User: A phenylalanine sits on one of the helices that form this site on a Bacillales peroxiredoxin, near small nonpolar and polar side chains.

The target sequence is: MKAPDFSLRDMFNSNKTRSLSDYKGKAVLLTFWVSWCPDCQRDLANKEQLYRAMQTDNLEVLMINVPGREHKNEAAEKYYQENKFSFPSLFDNGTEMYDAYRCMSVPSTFLLNKEHEIVERFNDKASFQQMVSRIGQVLSE

The starting minibinder is: NHEEEREIERLLRRLRIDLDIFINLVEQIQDRIEESPDDDEEGEAEIEQQIRFAREILQEIIELIRELRRRIRRYRRRRRRQRQ

Co-folded model of the target and the binder:
Amino acid sequence: MKAPDFSLRDMFNSNKTRSLSDYKGKAVLLTFWVSWCPDCQRDLANKEQLYRAMQTDNLEVLMINVPGREHKNEAAEKYYQENKFSFPSLFDNGTEMYDAYRCMSVPSTFLLNKEHEIVERFNDKASFQQMVSRIGQVLSE
Amino acid sequence: NHEEEREIERLLRRLRIDLDIFINLVEQIQDRIEESPDDDEEGEAEIEQQIRFAREILQEIIELIRELRRRIRRYRRRRRRQRQ
Repeated sequence: MKAPDFSLRDMFNSNKTRSLSDYKGKAVLLTFWVSWCPDCQRDLANKEQLYRAMQTDNLEVLMINVPGREHKNEAAEKYYQENKFSFPSLFDNGTEMYDAYRCMSVPSTFLLNKEHEIVERFNDKASFQQMVSRIGQVLSE
Repeated sequence: NHEEEREIERLLRRLRIDLDIFINLVEQIQDRIEESPDDDEEGEAEIEQQIRFAREILQEIIELIRELRRRIRRYRRRRRRQRQ
């Protein structure tokens, strides 16, 4: 099942948009999040450890902040900047991509293979080993 | 035999990925130890988590090596039968 495409503004570079098609040929680990949610806060920290451990050019880690579910303007930028996460975040258009991916909650994580088909879905309860094992399977195919 | 060769190659690629992760975790543990003050409870918890991750990856590496061995043995048996 092909993942919905997007073209979304980068959180910290207002002149830059990132599209899913920009990562053609790479697997993508894509997470929808909001700043006030403790589960999202924990998930971002866990993703930072995963990102540092994997250190590969064949996987892109992307976050999509969902402004339609945020409580305060600029809260997402402040949170991300204070924690200095190593991977980019984009802004959804309200909840447009959140709805297109059929998210039911945050955080919601999607693993896309290099053809950008959705091959796995994780919530914040997925263990490090579960994610690494599935990502490794995708990257080795 | 092409299918079995492809599966062996896939497992080798996957093993390389896991080995790289293990090495990265070891390096991160070393860096965290060098950066942490003696009484840093948060730092100690992070080190313990990284050790757990390293053990989990090592278990997967062992499982991959076992599977690789099984497939190589099967591949060699098939080649022997084809030569007879």

How should I read the comparisons?

Expert: Structures and outcomes alike are computed, so real binding may differ. That phenylalanine is the target's F128. The binder lays two helices across the site, and each variant changes the reference, meaning the best design so far.

User: On binder helix 2, E46 forms a salt bridge with target R52, and E60 rests on target S133. Is E46R/E60D likely to hurt the interaction?

Expert: Yes, it likely hurts badly, and no reliable bound arrangement emerges. Arginine may repel the target's R52, while aspartate shortens the reach toward S133, but their effects cannot be separated.

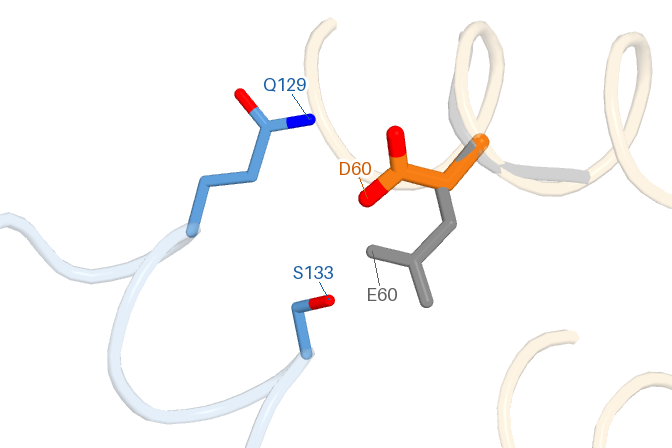
E60D is overlaid on the earlier design's pose near target Q129 and S133, with the old side chain gray, the new one orange and target residues blue. In every panel, a dashed line is a polar contact in that particular model; the text counts only contacts that most of the models share.

User: Would E60L alone, replacing that same contact with S133, bind better or worse?

Expert: Far better, by prediction, and it becomes the reference. Leucine lies against target Q129, V132 and S133. Binder E56 gains a hydrogen bond to the Q129 backbone, while binder R14 loses one to S133. Covering the valine with a nonpolar side chain probably explains the gain.

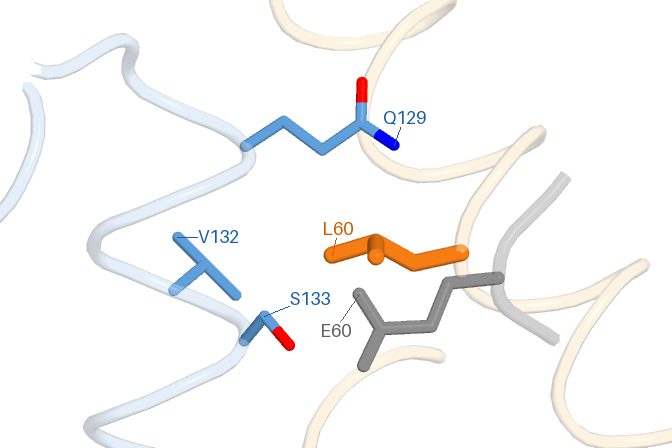
E60L is shown with target Q129, V132 and S133.

User: Binder E42, on helix 2, has no lasting target contact. With E42R, should we expect improvement?

Expert: No, expect no meaningful change. Arginine finds no partner either, so the charge here seems unimportant, although binder I17 slips off target L139. The reference stays.

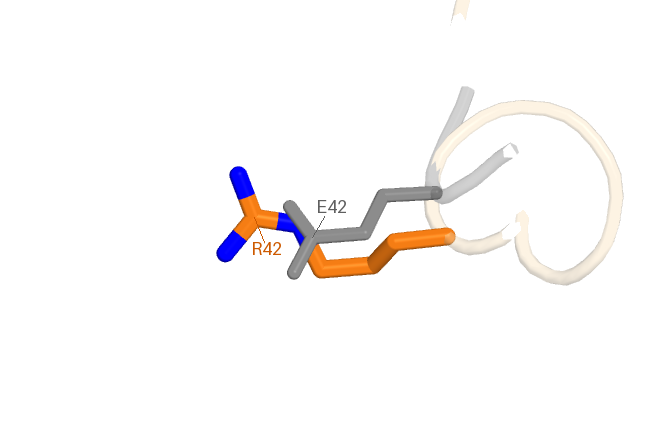
E42R is shown with no target residue near enough to draw.

User: On helix 2, F53 touches target Q49 and F128, E56 bonds to target Q129, and I57 meets target F128 and V132. What is your verdict on F53G/E56I/I57Y?

Expert: Very unfavourable; predicted binding falls sharply, with no dependable placement on the target. Glycine removes packing and can weaken a helix, and tyrosine may crowd F128, but this variant cannot assign blame.

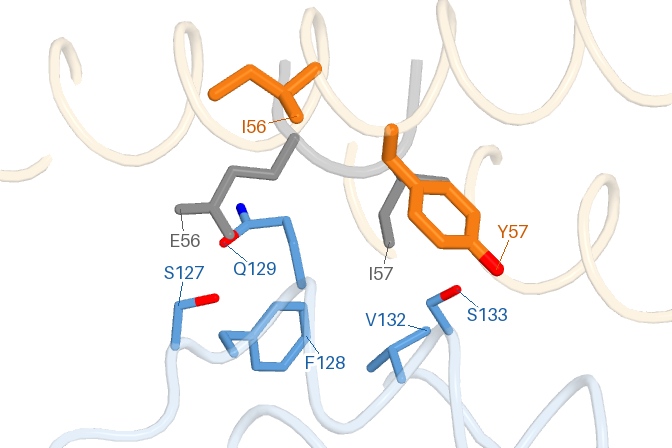
I57Y and E56I are shown with target S127, F128, Q129, V132 and S133.

User: L25, on binder helix 1, rests on target A53. The binder's Q49, on helix 2, hydrogen-bonds to the target's N46 and Q49. Does L25N/Q49A hurt?

Expert: Yes, it likely hurts, so it is dropped. Asparagine only grazes A53, and alanine hardly reaches the target's Q49. Contacts shift elsewhere too, with binder I57 leaving F128. Lost nonpolar cover over A53 could contribute, as could the lost hydrogen bonds.

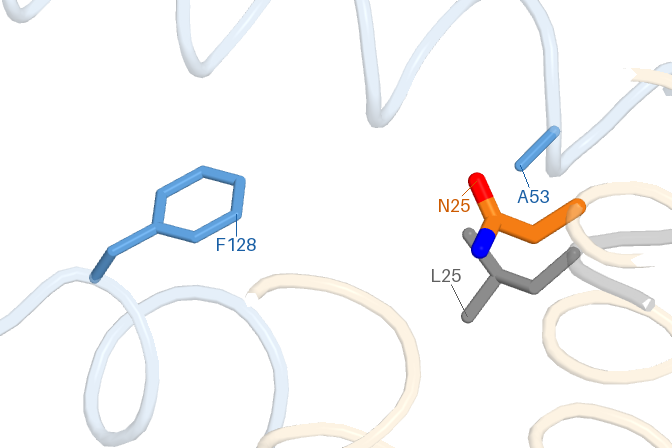
L25N is shown with target A53 and F128.

User: Binder L60 covers target Q129, V132 and S133. Would L60K bind better or worse?

Expert: Much worse, as modelled. Lysine merely brushes Q129 and S133 and leaves V132. Since leucine beats both glutamate and lysine, this spot seems to favor nonpolar surface over either charge.

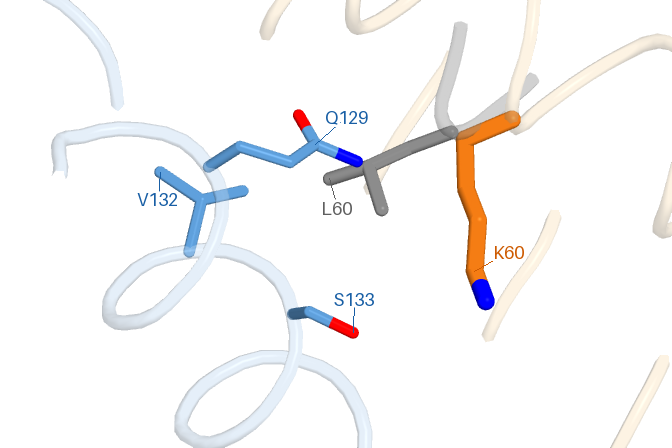
L60K is shown with target Q129, V132 and S133.

User: On helix 1, D18 grazes target V132, and Q28 lies on target R52, bonding to its backbone. E56 bonds to the Q129 backbone. Should we expect D18Y/Q28W/E56W to improve things?

Expert: No, expect a decline. Tyrosine bonds to the target's S133 backbone and touches G136, W28 meets target Q49 and R52, and W56 meets F128 and Q129. However, both old backbone bonds go, and binder I57 loses F128 and V132. Together, the bulky rings may disturb the fit.

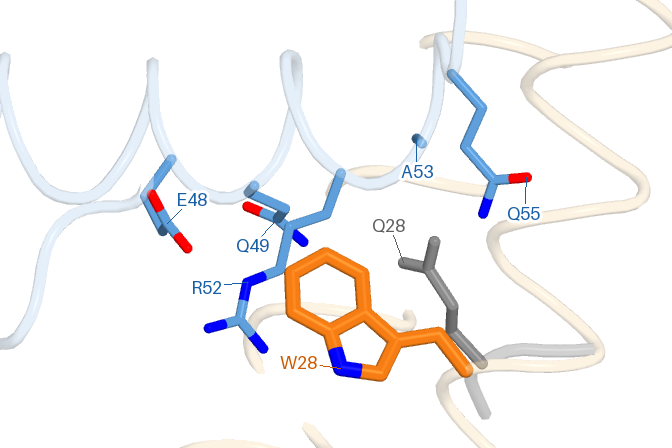
Q28W is shown with target E48, Q49, R52, A53 and Q55.

User: On helix 1, R14 touches target G136, Q137 and S140, and I21 touches target A53, M54 and V132. F53 sits on target Q49 and F128. What is the verdict on R14N/I21L/F53V?

Expert: Neutral; predicted binding is flat, and the reference stays. Asparagine keeps G136 and S140, leucine trades V132 for target L50, and valine keeps F128. Binder I57 loses its contacts, while binder R10 gains a hydrogen bond to S140. Gains and losses may cancel.

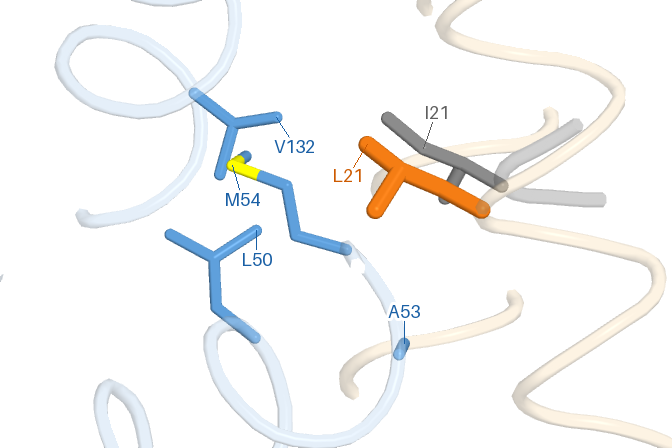
I21L is shown with target L50, A53, M54 and V132.

User: In the reference, I57 sits against target F128 and V132. Is I57Y alone harmful?

Expert: Yes, the predicted harm is large, and no convincing complex forms. The long, rigid ring probably lacks room. This replacement could by itself account for the result with F53G/E56I/I57Y.

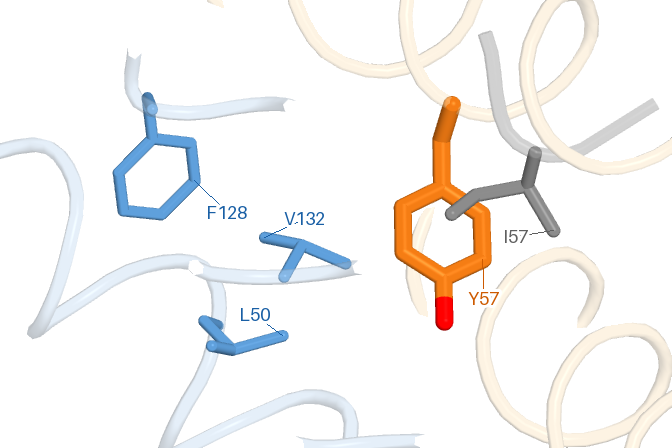
I57Y is shown with target L50, F128 and V132.

User: Would I57K, a more flexible side chain beside F128 and V132, bind better or worse than the reference?

Expert: Far worse in the prediction, again without a trustworthy bound position. Lysine would put a charge among nonpolar groups. Along with tyrosine, that suggests the position needs something both compact and hydrophobic.

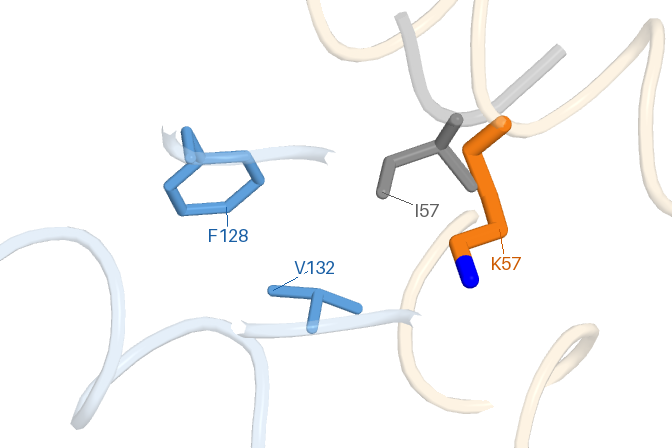
I57K is shown with target F128 and V132.

User: Binder I21 touches target A53, M54 and V132, and Q28 still bonds to the R52 backbone. Should we expect improvement from I21M/Q28L?

Expert: Yes, improvement is expected, and both replacements enter the reference. Methionine keeps the same partners, while leucine gives up the hydrogen bond and lies on R52 and A53. Binder F53 gains target N46, and I57 loses V132. Better nonpolar packing around A53 is plausible, though neither replacement can claim sole credit.

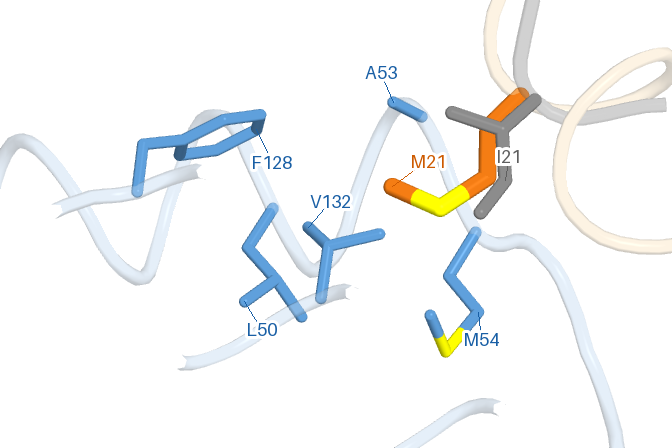
I21M is shown with target L50, A53, M54, F128 and V132.

User: R13, on helix 1, hydrogen-bonds to the backbone of target S140, and Q50, on helix 2, to the side of the site at target Q49. What is your verdict on R13E/Q50L?

Expert: Unfavourable; computed binding goes down. Each new residue touches the old partner without the hydrogen bond. Glutamate may also be unwelcome near the target's acidic last residue, E141, but it is not tested alone.

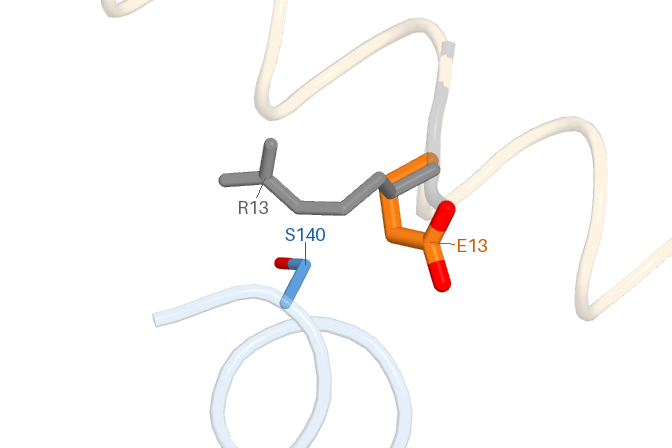
R13E is shown with target S140.

User: R10, on helix 1, rests on S140, R13 bonds to its backbone, and E56 bonds to the Q129 backbone. Is R10E/R13K/E56R likely to hurt?

Expert: Yes, severe harm is predicted. Glutamate scarcely reaches S140, and lysine touches it without bonding. Arginine meets F128 and Q129, with a backbone hydrogen bond to the latter. Farther away, binder E46, Q49 and Q50 lose hydrogen bonds to target N46 or Q49, so the charge changes may shift the whole binder.

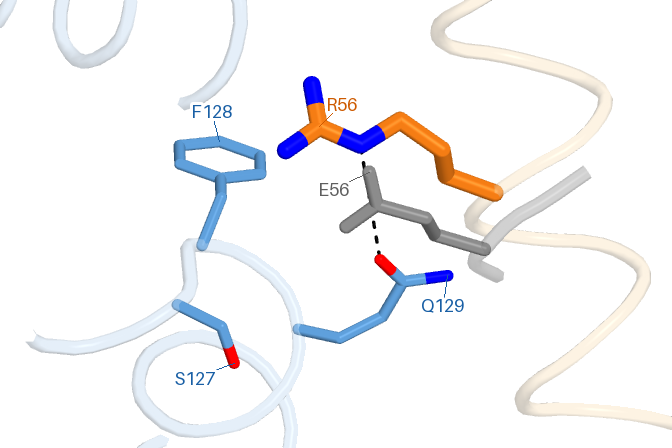
E56R is shown with target S127, F128 and Q129.

User: The binder's Q49 hydrogen-bonds to target N46. Would Q49T bind better or worse?

Expert: Neither; the prediction is about the same, and the reference stays. Threonine only skims N46, so that bond appears dispensable. This points tentatively toward L25N as the trouble in L25N/Q49A, though alanine may behave differently from threonine.

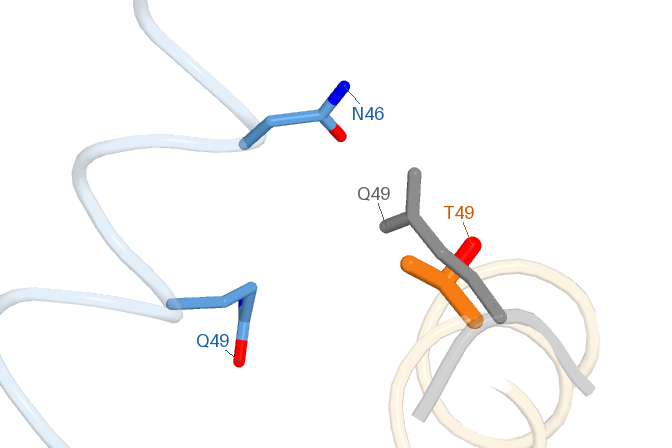
Q49T is shown with target N46 and Q49.

User: Binder D18 grazes V132, binder Q49 bonds to N46, and E56 bonds to Q129. With D18F/Q49T/E56I, should we expect improvement?

Expert: Yes, a gain is expected, and all three carry forward. Phenylalanine covers target V132 and G136, isoleucine meets F128 and Q129, and threonine again skims N46. Binder R14 gains a hydrogen bond to S140, and I57 regains V132. Since Q49T alone is neutral, the benefit probably comes from exchanging one or both acids for hydrophobic residues.

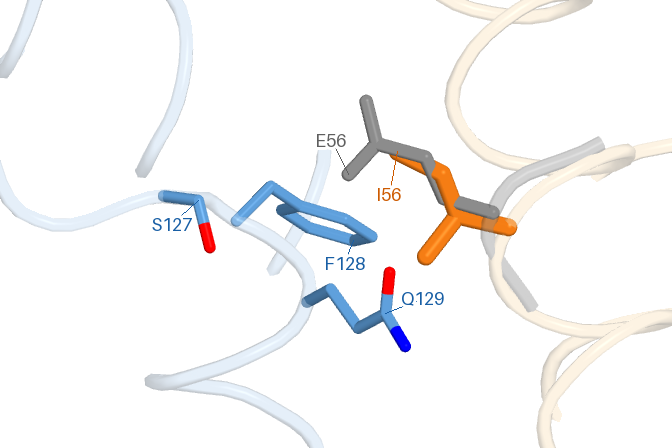
E56I is shown with target S127, F128 and Q129.

User: Binder F53 now touches target N46, Q49 and F128. What is the verdict on F53L?

Expert: Favourable; predicted binding goes up, making this the reference. Leucine keeps target Q49 and F128 and trades N46 for the nonpolar L50, perhaps fitting more snugly than the ring. Binder F18 and M21 lose V132, and I56 loses F128, so contacts only partly explain the gain.

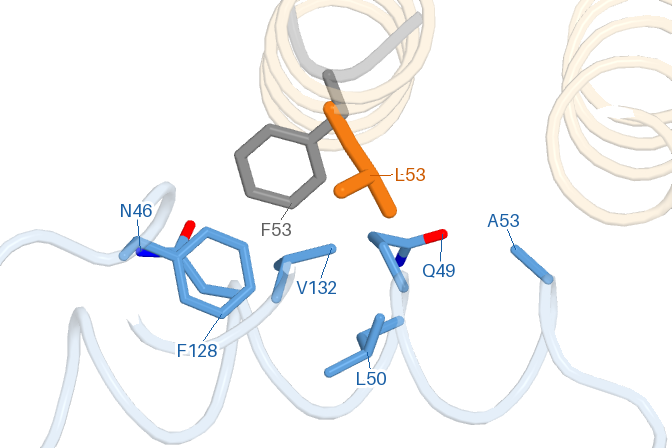
F53L is shown with target N46, Q49, L50, A53, F128 and V132.

User: Binder E46 has its salt bridge to target R52 and a hydrogen bond to target Q49. Does E46I hurt?

Expert: No, the interaction probably stays the same, and the reference keeps E46. Isoleucine loses both bonds and just brushes the target's Q49. These polar contacts may be worth little because water competes for them.

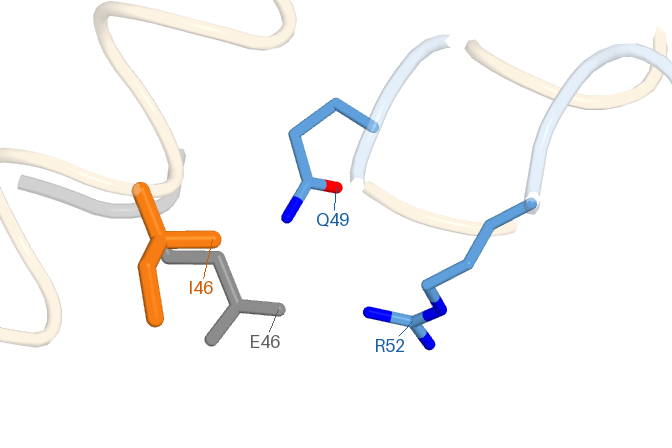
E46I is shown with target Q49 and R52.

User: Which design is best overall?

Expert: The one carrying D18F/I21M/Q28L/Q49T/F53L/E56I/E60L. It is predicted to bind far better than the start, with a confidently modelled interface.

Its sequence is: NHEEEREIERLLRRLRIFLDMFINLVELIQDRIEESPDDDEEGEAEIETQIRLARIILQLIIELIRELRRRIRRYRRRRRRQRQ

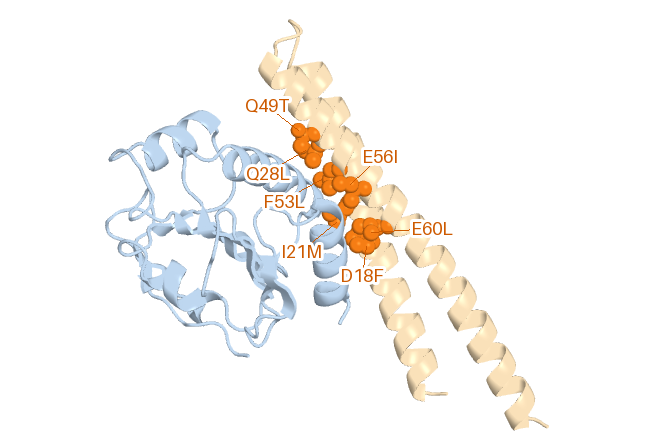
The whole final complex has the target in pale blue, the binder in pale orange, and side chains that differ from the start as orange spheres.

User: What does this target want from a binder?

Expert: The predictions favor hydrophobic side chains of moderate size across the middle of the site. The clearest cases are leucine at binder position 60, over target V132 and S133, and leucine at 53, against target L50 and F128. Isoleucine is best kept at 57: it has no steady target contact in the final model, yet tyrosine and lysine there are both very damaging.

With support only from combined replacements, the predictions also favor binder M21, L25 and L28 along target R52 to M54, F18 over target G136, and I56 on target Q129. At the edges, they favor keeping binder R10 and R13 near target S140, and binder Q50 bonded to the target's Q49. Binder positions 42, 46 and 49 tolerate some change.

The things to avoid are charge at binder positions 57 and 60, a large ring at 57, several bulky aromatics added at once, and probably acidic residues facing the end of the target chain.